Designing an antibody against an HxlR family regulator

A methionine sits on a helix among arginines and glutamates, a nonpolar side chain in highly charged company. It marks the binding site on our target, a bacterial transcriptional regulator of the HxlR family. The binder is an antibody Fv, made of the variable domains of a heavy chain (HC) and a light chain (LC).

The target sequence is: MPTKEVCCPVEVTLKIIGGRWKVLIIHHLLNGTMRFNELQRSLTGITHRTLSRQLREMEMHQLIVRNNFNEIPPRVEYSLSPLGHSLKTILLSMDEWGRKYSAVAK

The starting design is: VH: QVQLVQSGAEVKKPGASVKVSCKASGYTFTDYAMHWVRQAPGQGLEWMGYIATEIGLTKYNEKFKGKATMTSDTSASTAYMELSSLRSDDTAVYYCARALKDDLSFDYWGQGTTVTVSS VL: DIVMTQSPSTLSASVGDRVTITCKASQSIDDDLAWYQQKPGKAPKLLISDANELESGVPSRFSGSGSGTEFTLTISSLQPDDFATYFCQQTEEVLTTFGQGTKLEIK

Modelled complex:
Amino acid sequence: MPTKEVCCPVEVTLKIIGGRWKVLIIHHLLNGTMRFNELQRSLTGITHRTLSRQLREMEMHQLIVRNNFNEIPPRVEYSLSPLGHSLKTILLSMDEWGRKYSAVAK
Amino acid sequence: QVQLVQSGAEVKKPGASVKVSCKASGYTFTDYAMHWVRQAPGQGLEWMGYIATEIGLTKYNEKFKGKATMTSDTSASTAYMELSSLRSDDTAVYYCARALKDDLSFDYWGQGTTVTVSS
Amino acid sequence: DIVMTQSPSTLSASVGDRVTITCKASQSIDDDLAWYQQKPGKAPKLLISDANELESGVPSRFSGSGSGTEFTLTISSLQPDDFATYFCQQTEEVLTTFGQGTKLEIK
């Protein structure tokens, strides 16, 4: 059987972590567990609704773990899953490239 | 128009397995997750899990882990759920239902597949 | 798991009545709640998402309200087509759960 065109593995990565917010969320969570409001404050310009949708999609892709402690007041925390942590080297490389490009573009 | 068409009713003996299909049309199959919901006779609705159709990632309600196996064939726009080691209390109507990947409200449902398990 | 409790379990009403169905969550779910209508032998039909957002094609006599732990579905003037079982669903967590249902019967 002739082989059909195989999807580029980078395309899989883009489908999972693509867009403006997911990479930034992972970047912050590399430093540890954060509450919803902490994440929102660290992501300038994100609305509550947008952050909620991003986190839900990331949870459905198993990149993050949502812990609801069912307390009063409510306590919900987010951390990276093992799969989410495996992206660390990729994110650090993106960060390094972005610093170098920003210096050149000026 | 969005449509989810499920395979027909099944009658099985205890210990057998069954595979239910859900063929999607009228939308881009990989833009939505496919969820499975069961309804035992005279009972309410119980979420079983989903498949992220784009990459084949699954999440199961712990109650059905080991009982249900969800797969999809993106080239056929079809999701599948296999139930193994059937017991009489697996008798139910099984629905497929779609949701956006960032959403859990189910805007379109299959017609349901009745699975009857009796000796 | 978030437990969703509906009341009443059965409601008898006449055409033209205003009816209210209540759904309580065991913990706050913000406004992440959906309502479904199910007729015998049919799949559920989504009526309302996000507590109060009416789905396209759903008659305006249906409305939803509430936030946090307590939610209501209201039908302002009951029509013959509205006799069915109604379910609420929390959409706050991936492990989504449904209320046990409210059967709306003709009096």

Numbering runs sequentially along each chain, and residues without an HC or LC label belong to the target. All structures and binding effects here are computed, so experiments might show otherwise.

At the start, HC Tyr50 lies against that methionine, Met60, while acidic LC side chains pair with Arg49, Arg56 and Arg66. Each step applies two edits to the best design so far, the incumbent.

Step 1 changes HC threonine 58 to aspartate and LC glutamate 92 to tyrosine. In this variant, predicted recognition of the target is poorer than in the incumbent. HC Thr58, in CDR-H2, makes a backbone hydrogen bond to Gln62, while LC Glu92, in CDR-L3, makes one to Arg56 and forms a salt bridge with Arg66. The variant cannot be placed reliably on the target, so contacts cannot tell us which edit is responsible. Neither is kept.

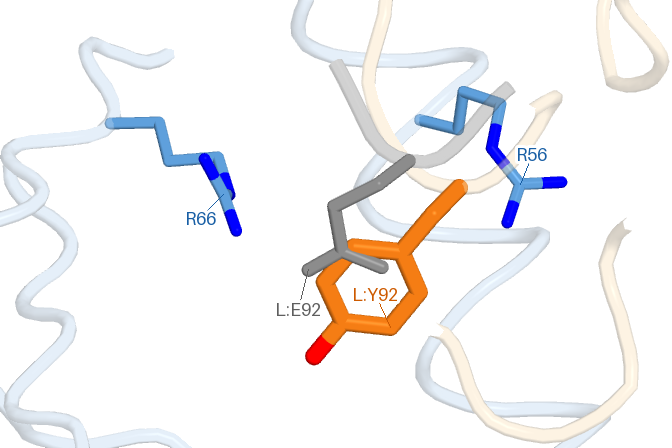
LC glutamate 92 to tyrosine beside Arg56 and Arg66, with the old side chain gray, the new one orange and target residues blue. Here and below, any dashes link polar atoms that lie close in one sampled model; the text goes by what most predictions agree on, which may be fewer bonds.

Step 2 evaluates LC aspartate 50 to tryptophan and LC valine 94 to asparagine. This binder is predicted to bind far more weakly than the incumbent, and is discarded. LC Asp50, in CDR-L2, forms a salt bridge with Arg49, and LC Val94 rests against Glu59. No dependable pose emerges, but both losing the charge pair and making a nonpolar contact polar could be costly.

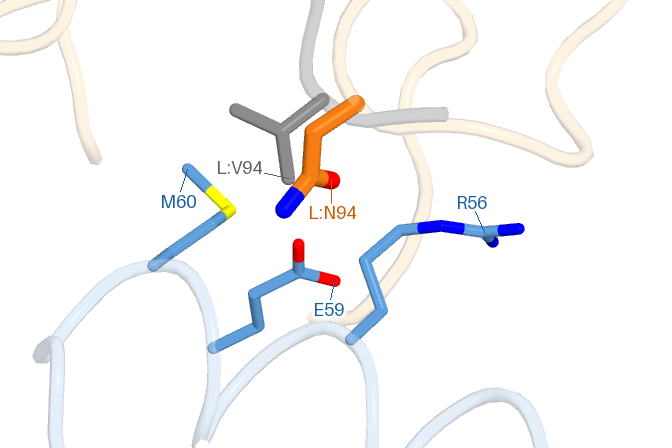
LC valine 94 to asparagine, with Arg56, Glu59 and Met60.

When step 3 models HC glutamate 54 to glutamine and LC aspartate 32 to tyrosine, the computed complex is greatly destabilized. HC Glu54 lies against Lys15, and LC Asp32, in CDR-L1, pairs with Arg56. Removing acids next to basic residues may weaken attraction, or the tyrosine may not fit; the new geometry is too uncertain to say. The incumbent stays.

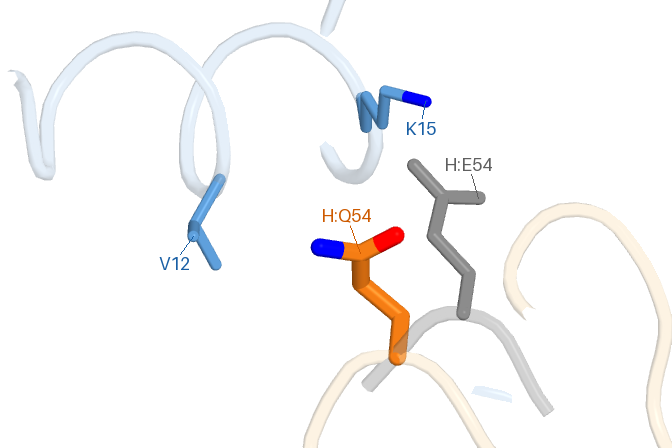
HC glutamate 54 to glutamine, with Val12 and Lys15.

Step 4 takes HC aspartate 102 to glutamate and LC aspartate 50 to tryptophan. The variant looks like a far worse binder in the prediction, with no clear docking position, and is dropped. HC Asp102, in CDR-H3, touches Arg53 but sits near the like charge of Glu57. Glutamate would preserve that repulsion, while tryptophan again removes the acid facing Arg49.

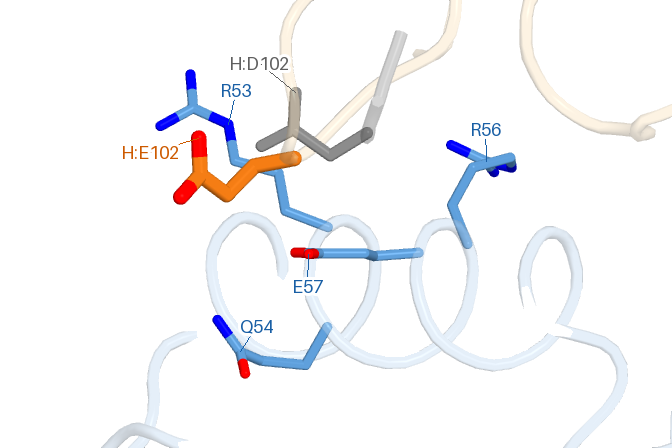
HC aspartate 102 to glutamate, with Arg53, Gln54, Arg56 and Glu57.

Step 5 assesses HC aspartate 102 to serine with LC valine 94 to glutamate, and predicted binding is far weaker than the incumbent's. Serine removes the acid near Glu57, but glutamate introduces one where the valine meets Glu59. Repulsion there is a plausible cause, though no trustworthy structure confirms it. Both edits are set aside.

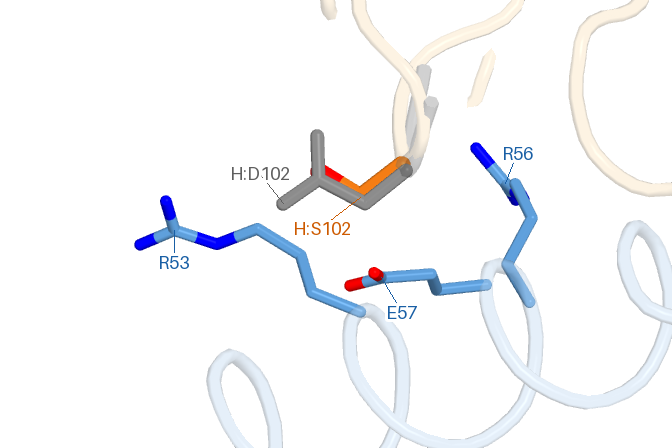
HC aspartate 102 to serine, laid onto the incumbent's pose, with Arg53, Arg56 and Glu57.

Step 6 changes HC lysine 101 to leucine and HC aspartate 103 to glutamine, both in CDR-H3. Predicted recognition is about equal to that of the incumbent. The leucine keeps the lysine's contact with Glu57 and also reaches Met60 and His61, while LC Val94 now meets Met60 too. The glutamine, like the aspartate, only grazes Arg56. Added contact need not bring a net gain, and the incumbent remains.

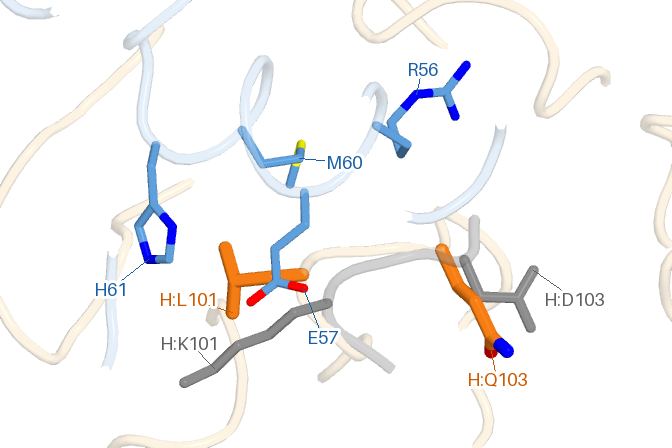
HC lysine 101 to leucine and HC aspartate 103 to glutamine, with Arg56, Glu57, Met60 and His61.

Step 7 evaluates HC lysine 101 to glutamate and LC threonine 91 to isoleucine. This binder is expected to bind much more weakly, and is not retained. Its placement is unresolved, but the glutamate would put negative charge next to Glu57. The larger isoleucine might also disturb the backbone hydrogen bond between LC Thr91 and Arg56.

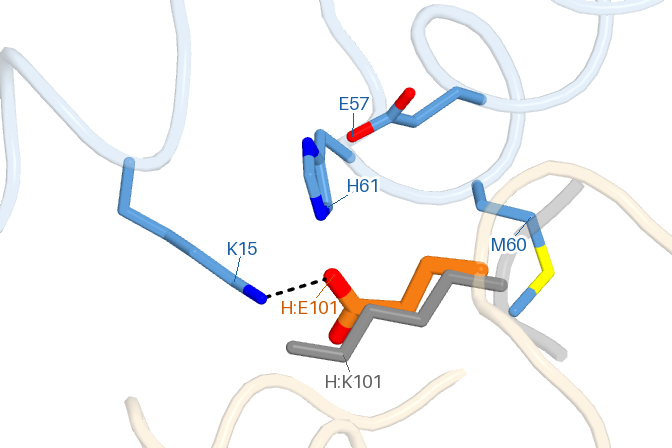
HC lysine 101 to glutamate, with Lys15, Glu57, Met60 and His61.

When step 8 models HC alanine 33 to phenylalanine and HC lysine 101 to tryptophan, the predicted complex is strongly destabilized. HC Ala33, in CDR-H1, just brushes Met60, and HC Lys101 lies along Glu57. Two large rings may overcrowd this helix face, although there is no reliable pose to inspect. The incumbent stands.

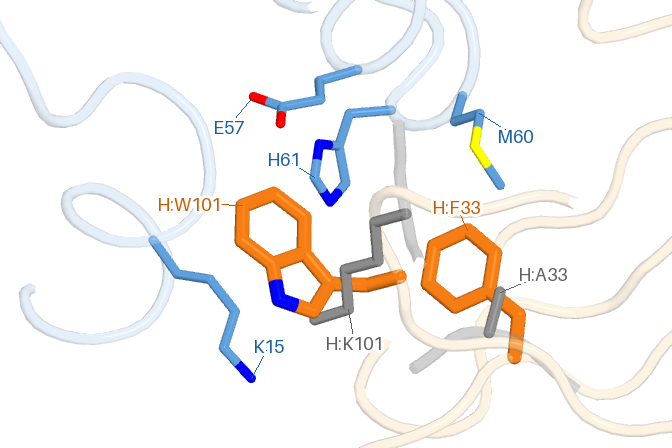
HC lysine 101 to tryptophan and HC alanine 33 to phenylalanine, with Lys15, Glu57, Met60 and His61.

Step 9 assesses HC tyrosine 50 to phenylalanine with LC glutamate 93 to arginine, and computed binding is far weaker, with no settled arrangement. Phenylalanine lacks the hydroxyl through which HC Tyr50 bonds to the Met60 backbone. Arginine replaces a salt-bridge partner of Arg66 with a like charge. Either change could explain the loss, and neither goes forward.

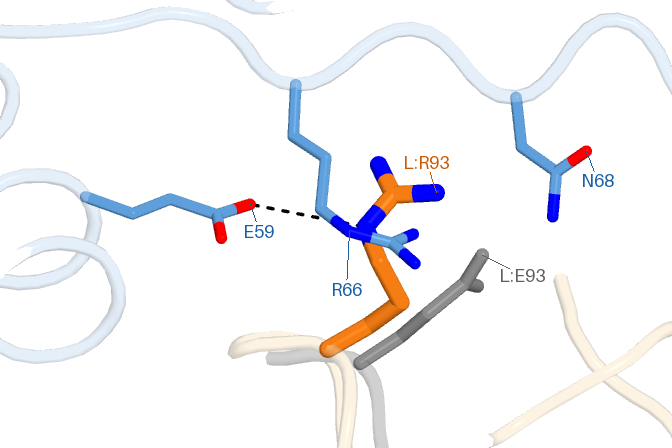
LC glutamate 93 to arginine, with Glu59, Arg66 and Asn68.

Step 10 changes HC aspartate 103 to methionine and LC aspartate 31 to tyrosine. Modeled recognition roughly matches that of the incumbent, which stays. HC Asp103 hardly reaches Arg56, whereas the methionine lies against Arg53. LC position 31 only skims Arg49 with either side chain. These lightly engaged acids appear replaceable.

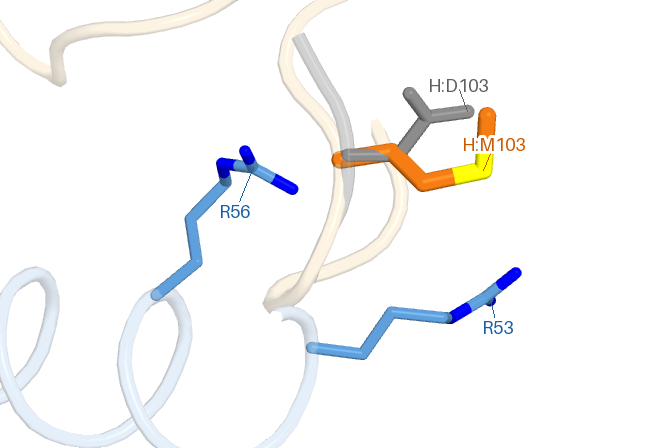
HC aspartate 103 to methionine, with Arg53 and Arg56.

Step 11 evaluates HC leucine 57 to isoleucine and HC aspartate 102 to glycine. This binder is predicted to bind more strongly than the incumbent. The isoleucine, in CDR-H2, touches His61 and Gln62 just as the leucine does. The glycine gives up contact with Arg53, removes the charge near Glu57 and makes a backbone hydrogen bond to Arg56. LC Val94 also gains contact with Met60. Relieved repulsion and a freer backbone are plausible reasons, though neither edit is tested alone. Both enter the new incumbent.

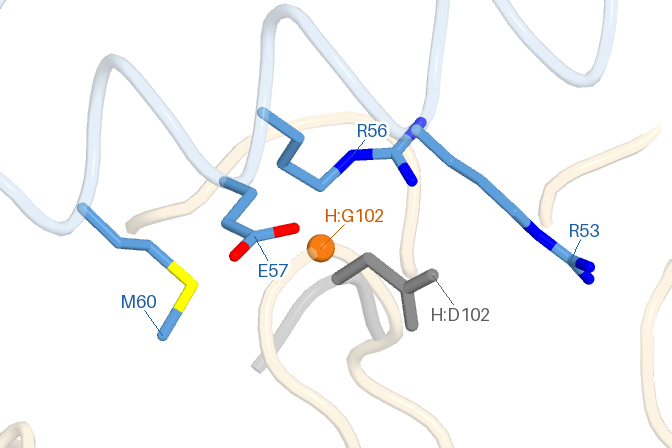
HC aspartate 102 to glycine, with Arg53, Arg56, Glu57 and Met60.

When step 12 models HC tyrosine 50 to methionine and LC valine 94 to asparagine, the computed complex is greatly destabilized and its geometry uncertain. Both original residues touch Met60 in the incumbent. Methionine cannot reproduce the tyrosine's ring or hydrogen bond, and asparagine is polar, so the nonpolar cover over Met60 probably suffers. The edits are discarded.

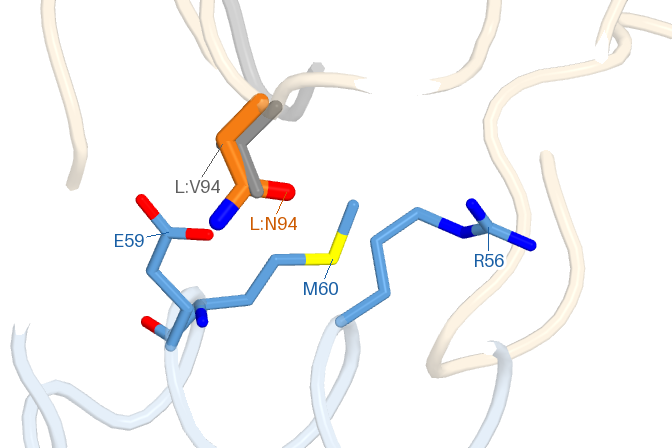
LC valine 94 to asparagine, with Arg56, Glu59 and Met60.

Step 13 takes HC glycine 102 to arginine and HC aspartate 103 to tryptophan. The variant looks like a much worse binder in the model, and is dropped. HC Gly102 bonds to Arg56 through its backbone, and HC Asp103 now lightly touches Arg53. Without a credible pose, we can only suspect excess bulk in the loop, or repulsion from these target arginines.

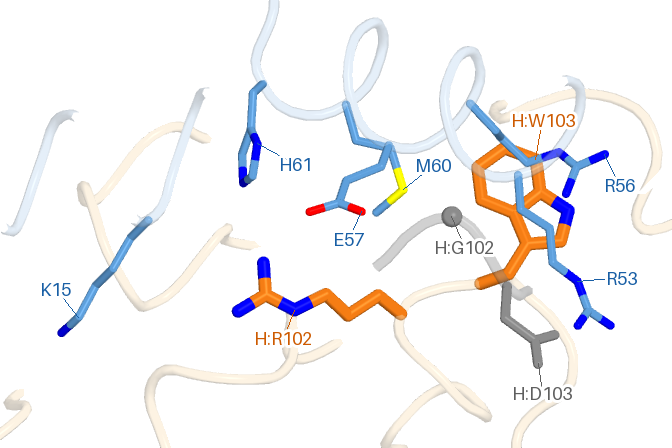
HC glycine 102 to arginine and HC aspartate 103 to tryptophan, laid onto the incumbent's pose, with Arg53, Arg56, Glu57 and Met60.

Step 14 assesses LC aspartate 30 to leucine with LC glutamate 93 to tyrosine, and predicted binding is far weaker. LC Asp30 scarcely meets His48, whereas LC Glu93 forms a salt bridge with Arg66. The new contacts cannot be established, but stripping negative charge from loops that face an arginine-rich surface may be the problem. The incumbent is unchanged.

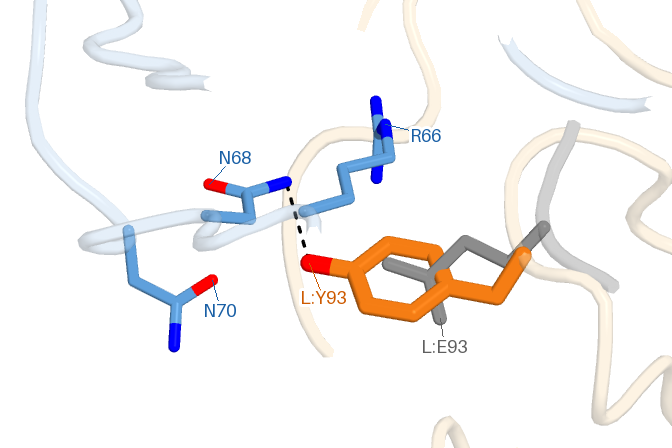
LC glutamate 93 to tyrosine, with Arg66, Asn68 and Asn70.

Step 15 changes HC glutamate 54 to leucine and LC glutamate 92 to tyrosine. Predicted recognition improves over the incumbent. By now HC Glu54 touches Ile16 and hydrogen bonds to His61; the leucine instead lies across Val12, Lys15 and Ile16, a largely nonpolar surface that suits it. The tyrosine keeps the backbone hydrogen bond to Arg56 and trades the Arg66 salt bridge for packing and a backbone hydrogen bond with that residue.

The effects spread. HC Ile55 reaches His61, and LC Gln27 and LC Glu93 hydrogen bond to Asn68, while HC Lys101 leaves His61, and HC Gly102 and LC Asp32 lose their bonds to Arg56. The same tyrosine appears in step 1, which suggests that its partner edit or the surrounding design accounts for that loss. Both edits are carried forward.

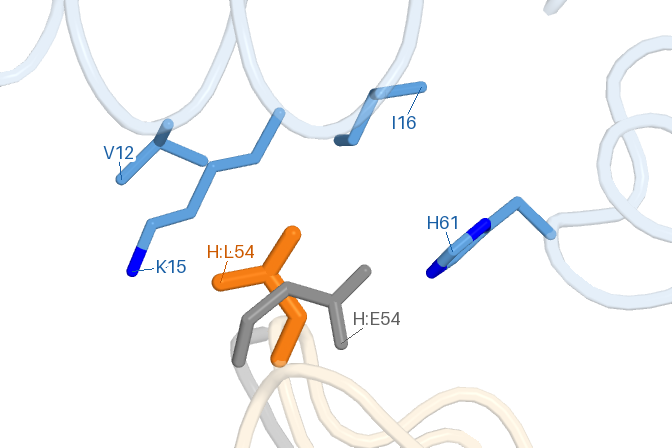
HC glutamate 54 to leucine, with Val12, Lys15, Ile16 and His61.

Step 16 evaluates LC tyrosine 92 to glutamate and LC glutamate 93 to glutamine. This binder is predicted to bind more weakly, so the incumbent stays. Salt bridges form from LC Glu92 to Arg66, LC Asp31 to Arg49 and LC Asp32 to Arg56. However, the tyrosine's packing and backbone bond with Arg66 disappear, as do the hydrogen bonds from LC positions 27 and 93 to Asn68. Close fit along this strand seems to be worth more than the added charge pairs.

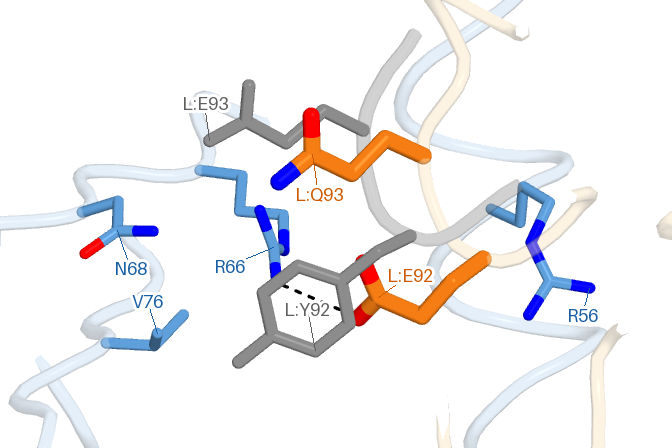
LC tyrosine 92 to glutamate and LC glutamate 93 to glutamine, with Arg56, Arg66, Asn68 and Val76.

When step 17 models HC aspartate 103 to threonine and LC valine 94 to isoleucine, the predicted complex is stabilized. HC Asp103 forms a salt bridge with Arg53 at this stage, and the threonine rests against that arginine instead. Where the valine touches Arg56 and Glu59, the isoleucine touches Glu59 and Met60. Its extra carbon may cover the methionine better, though the gain belongs to the pair. This variant becomes the incumbent.

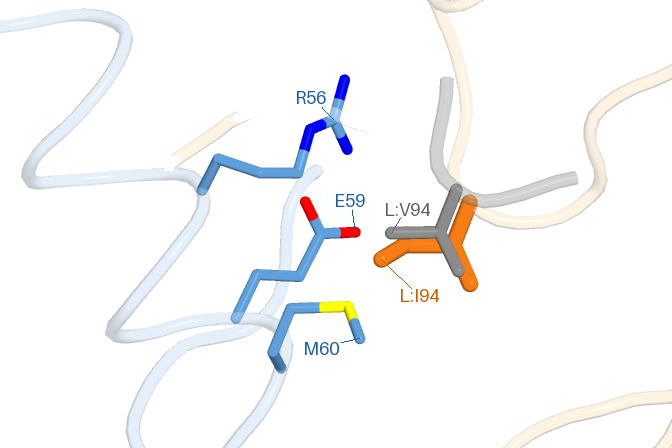
LC valine 94 to isoleucine, with Arg56, Glu59 and Met60.

Step 18 takes HC leucine 54 to isoleucine and LC glutamate 53 to aspartate. In the prediction, the variant looks like neither a better nor a worse binder. The isoleucine still covers Val12, Lys15 and Ile16, and picks up His61 as HC Ile55 loses it. The shorter acid keeps its salt bridge to Arg49, and HC Asp31 gains one to Lys15. These conservative edits apparently preserve the chemistry that matters, and the incumbent is retained.

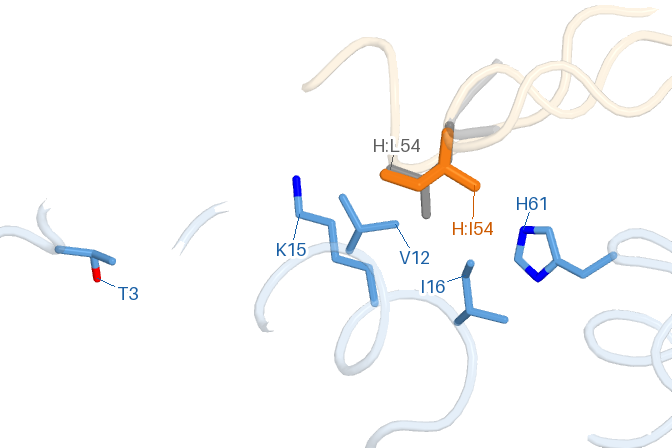
HC leucine 54 to isoleucine, with Val12, Lys15, Ile16 and His61.

The best design overall comes from step 17 and is predicted to bind far better than the start. It carries HC Leu54, HC Ile57, HC Gly102, HC Thr103, LC Tyr92 and LC Ile94, and its interface is modeled with confidence.

Its sequence is: VH: QVQLVQSGAEVKKPGASVKVSCKASGYTFTDYAMHWVRQAPGQGLEWMGYIATLIGITKYNEKFKGKATMTSDTSASTAYMELSSLRSDDTAVYYCARALKGTLSFDYWGQGTTVTVSS VL: DIVMTQSPSTLSASVGDRVTITCKASQSIDDDLAWYQQKPGKAPKLLISDANELESGVPSRFSGSGSGTEFTLTISSLQPDDFATYFCQQTYEILTTFGQGTKLEIK

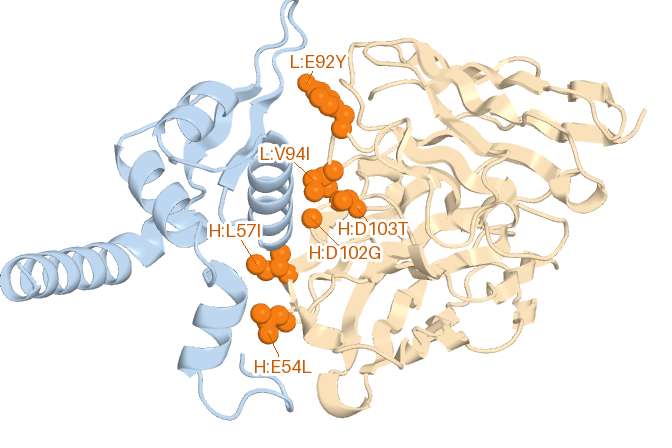
The whole final complex, with the target pale blue, the binder pale orange and side chains that differ from the start as orange spheres.

For this target, the predictions favor nonpolar cover around Met60, with tyrosine at HC 50 also bonding to its backbone and isoleucine at LC 94 alongside. They favor aliphatic side chains at HC 54, 55 and 57, against the surface running from Val12 and Ile16 to Gln62. In CDR-H3, glycine at HC 102 and threonine at HC 103 fit well, while HC Lys101 and HC Leu104 rest on Glu57 and Arg56. Backbone hydrogen bonds from HC Thr58, LC Thr91 and LC Tyr92 help secure the loops, and that tyrosine also packs against Arg66. Acids are favored at LC 50 and 53, facing Arg53 and Arg49 in the final model, and at LC 93, facing Asn68.

Since every edit comes paired, the warnings are inferences. The predictions argue against acids beside Glu57 or Glu59, positive charge facing the target's arginines, polar residues at LC 94, replacement of HC Tyr50, and tryptophan in CDR-H3 at HC 101 or 103 or in CDR-L2 at LC 50. They reward snug packing with compatible charges, even where that costs a salt bridge.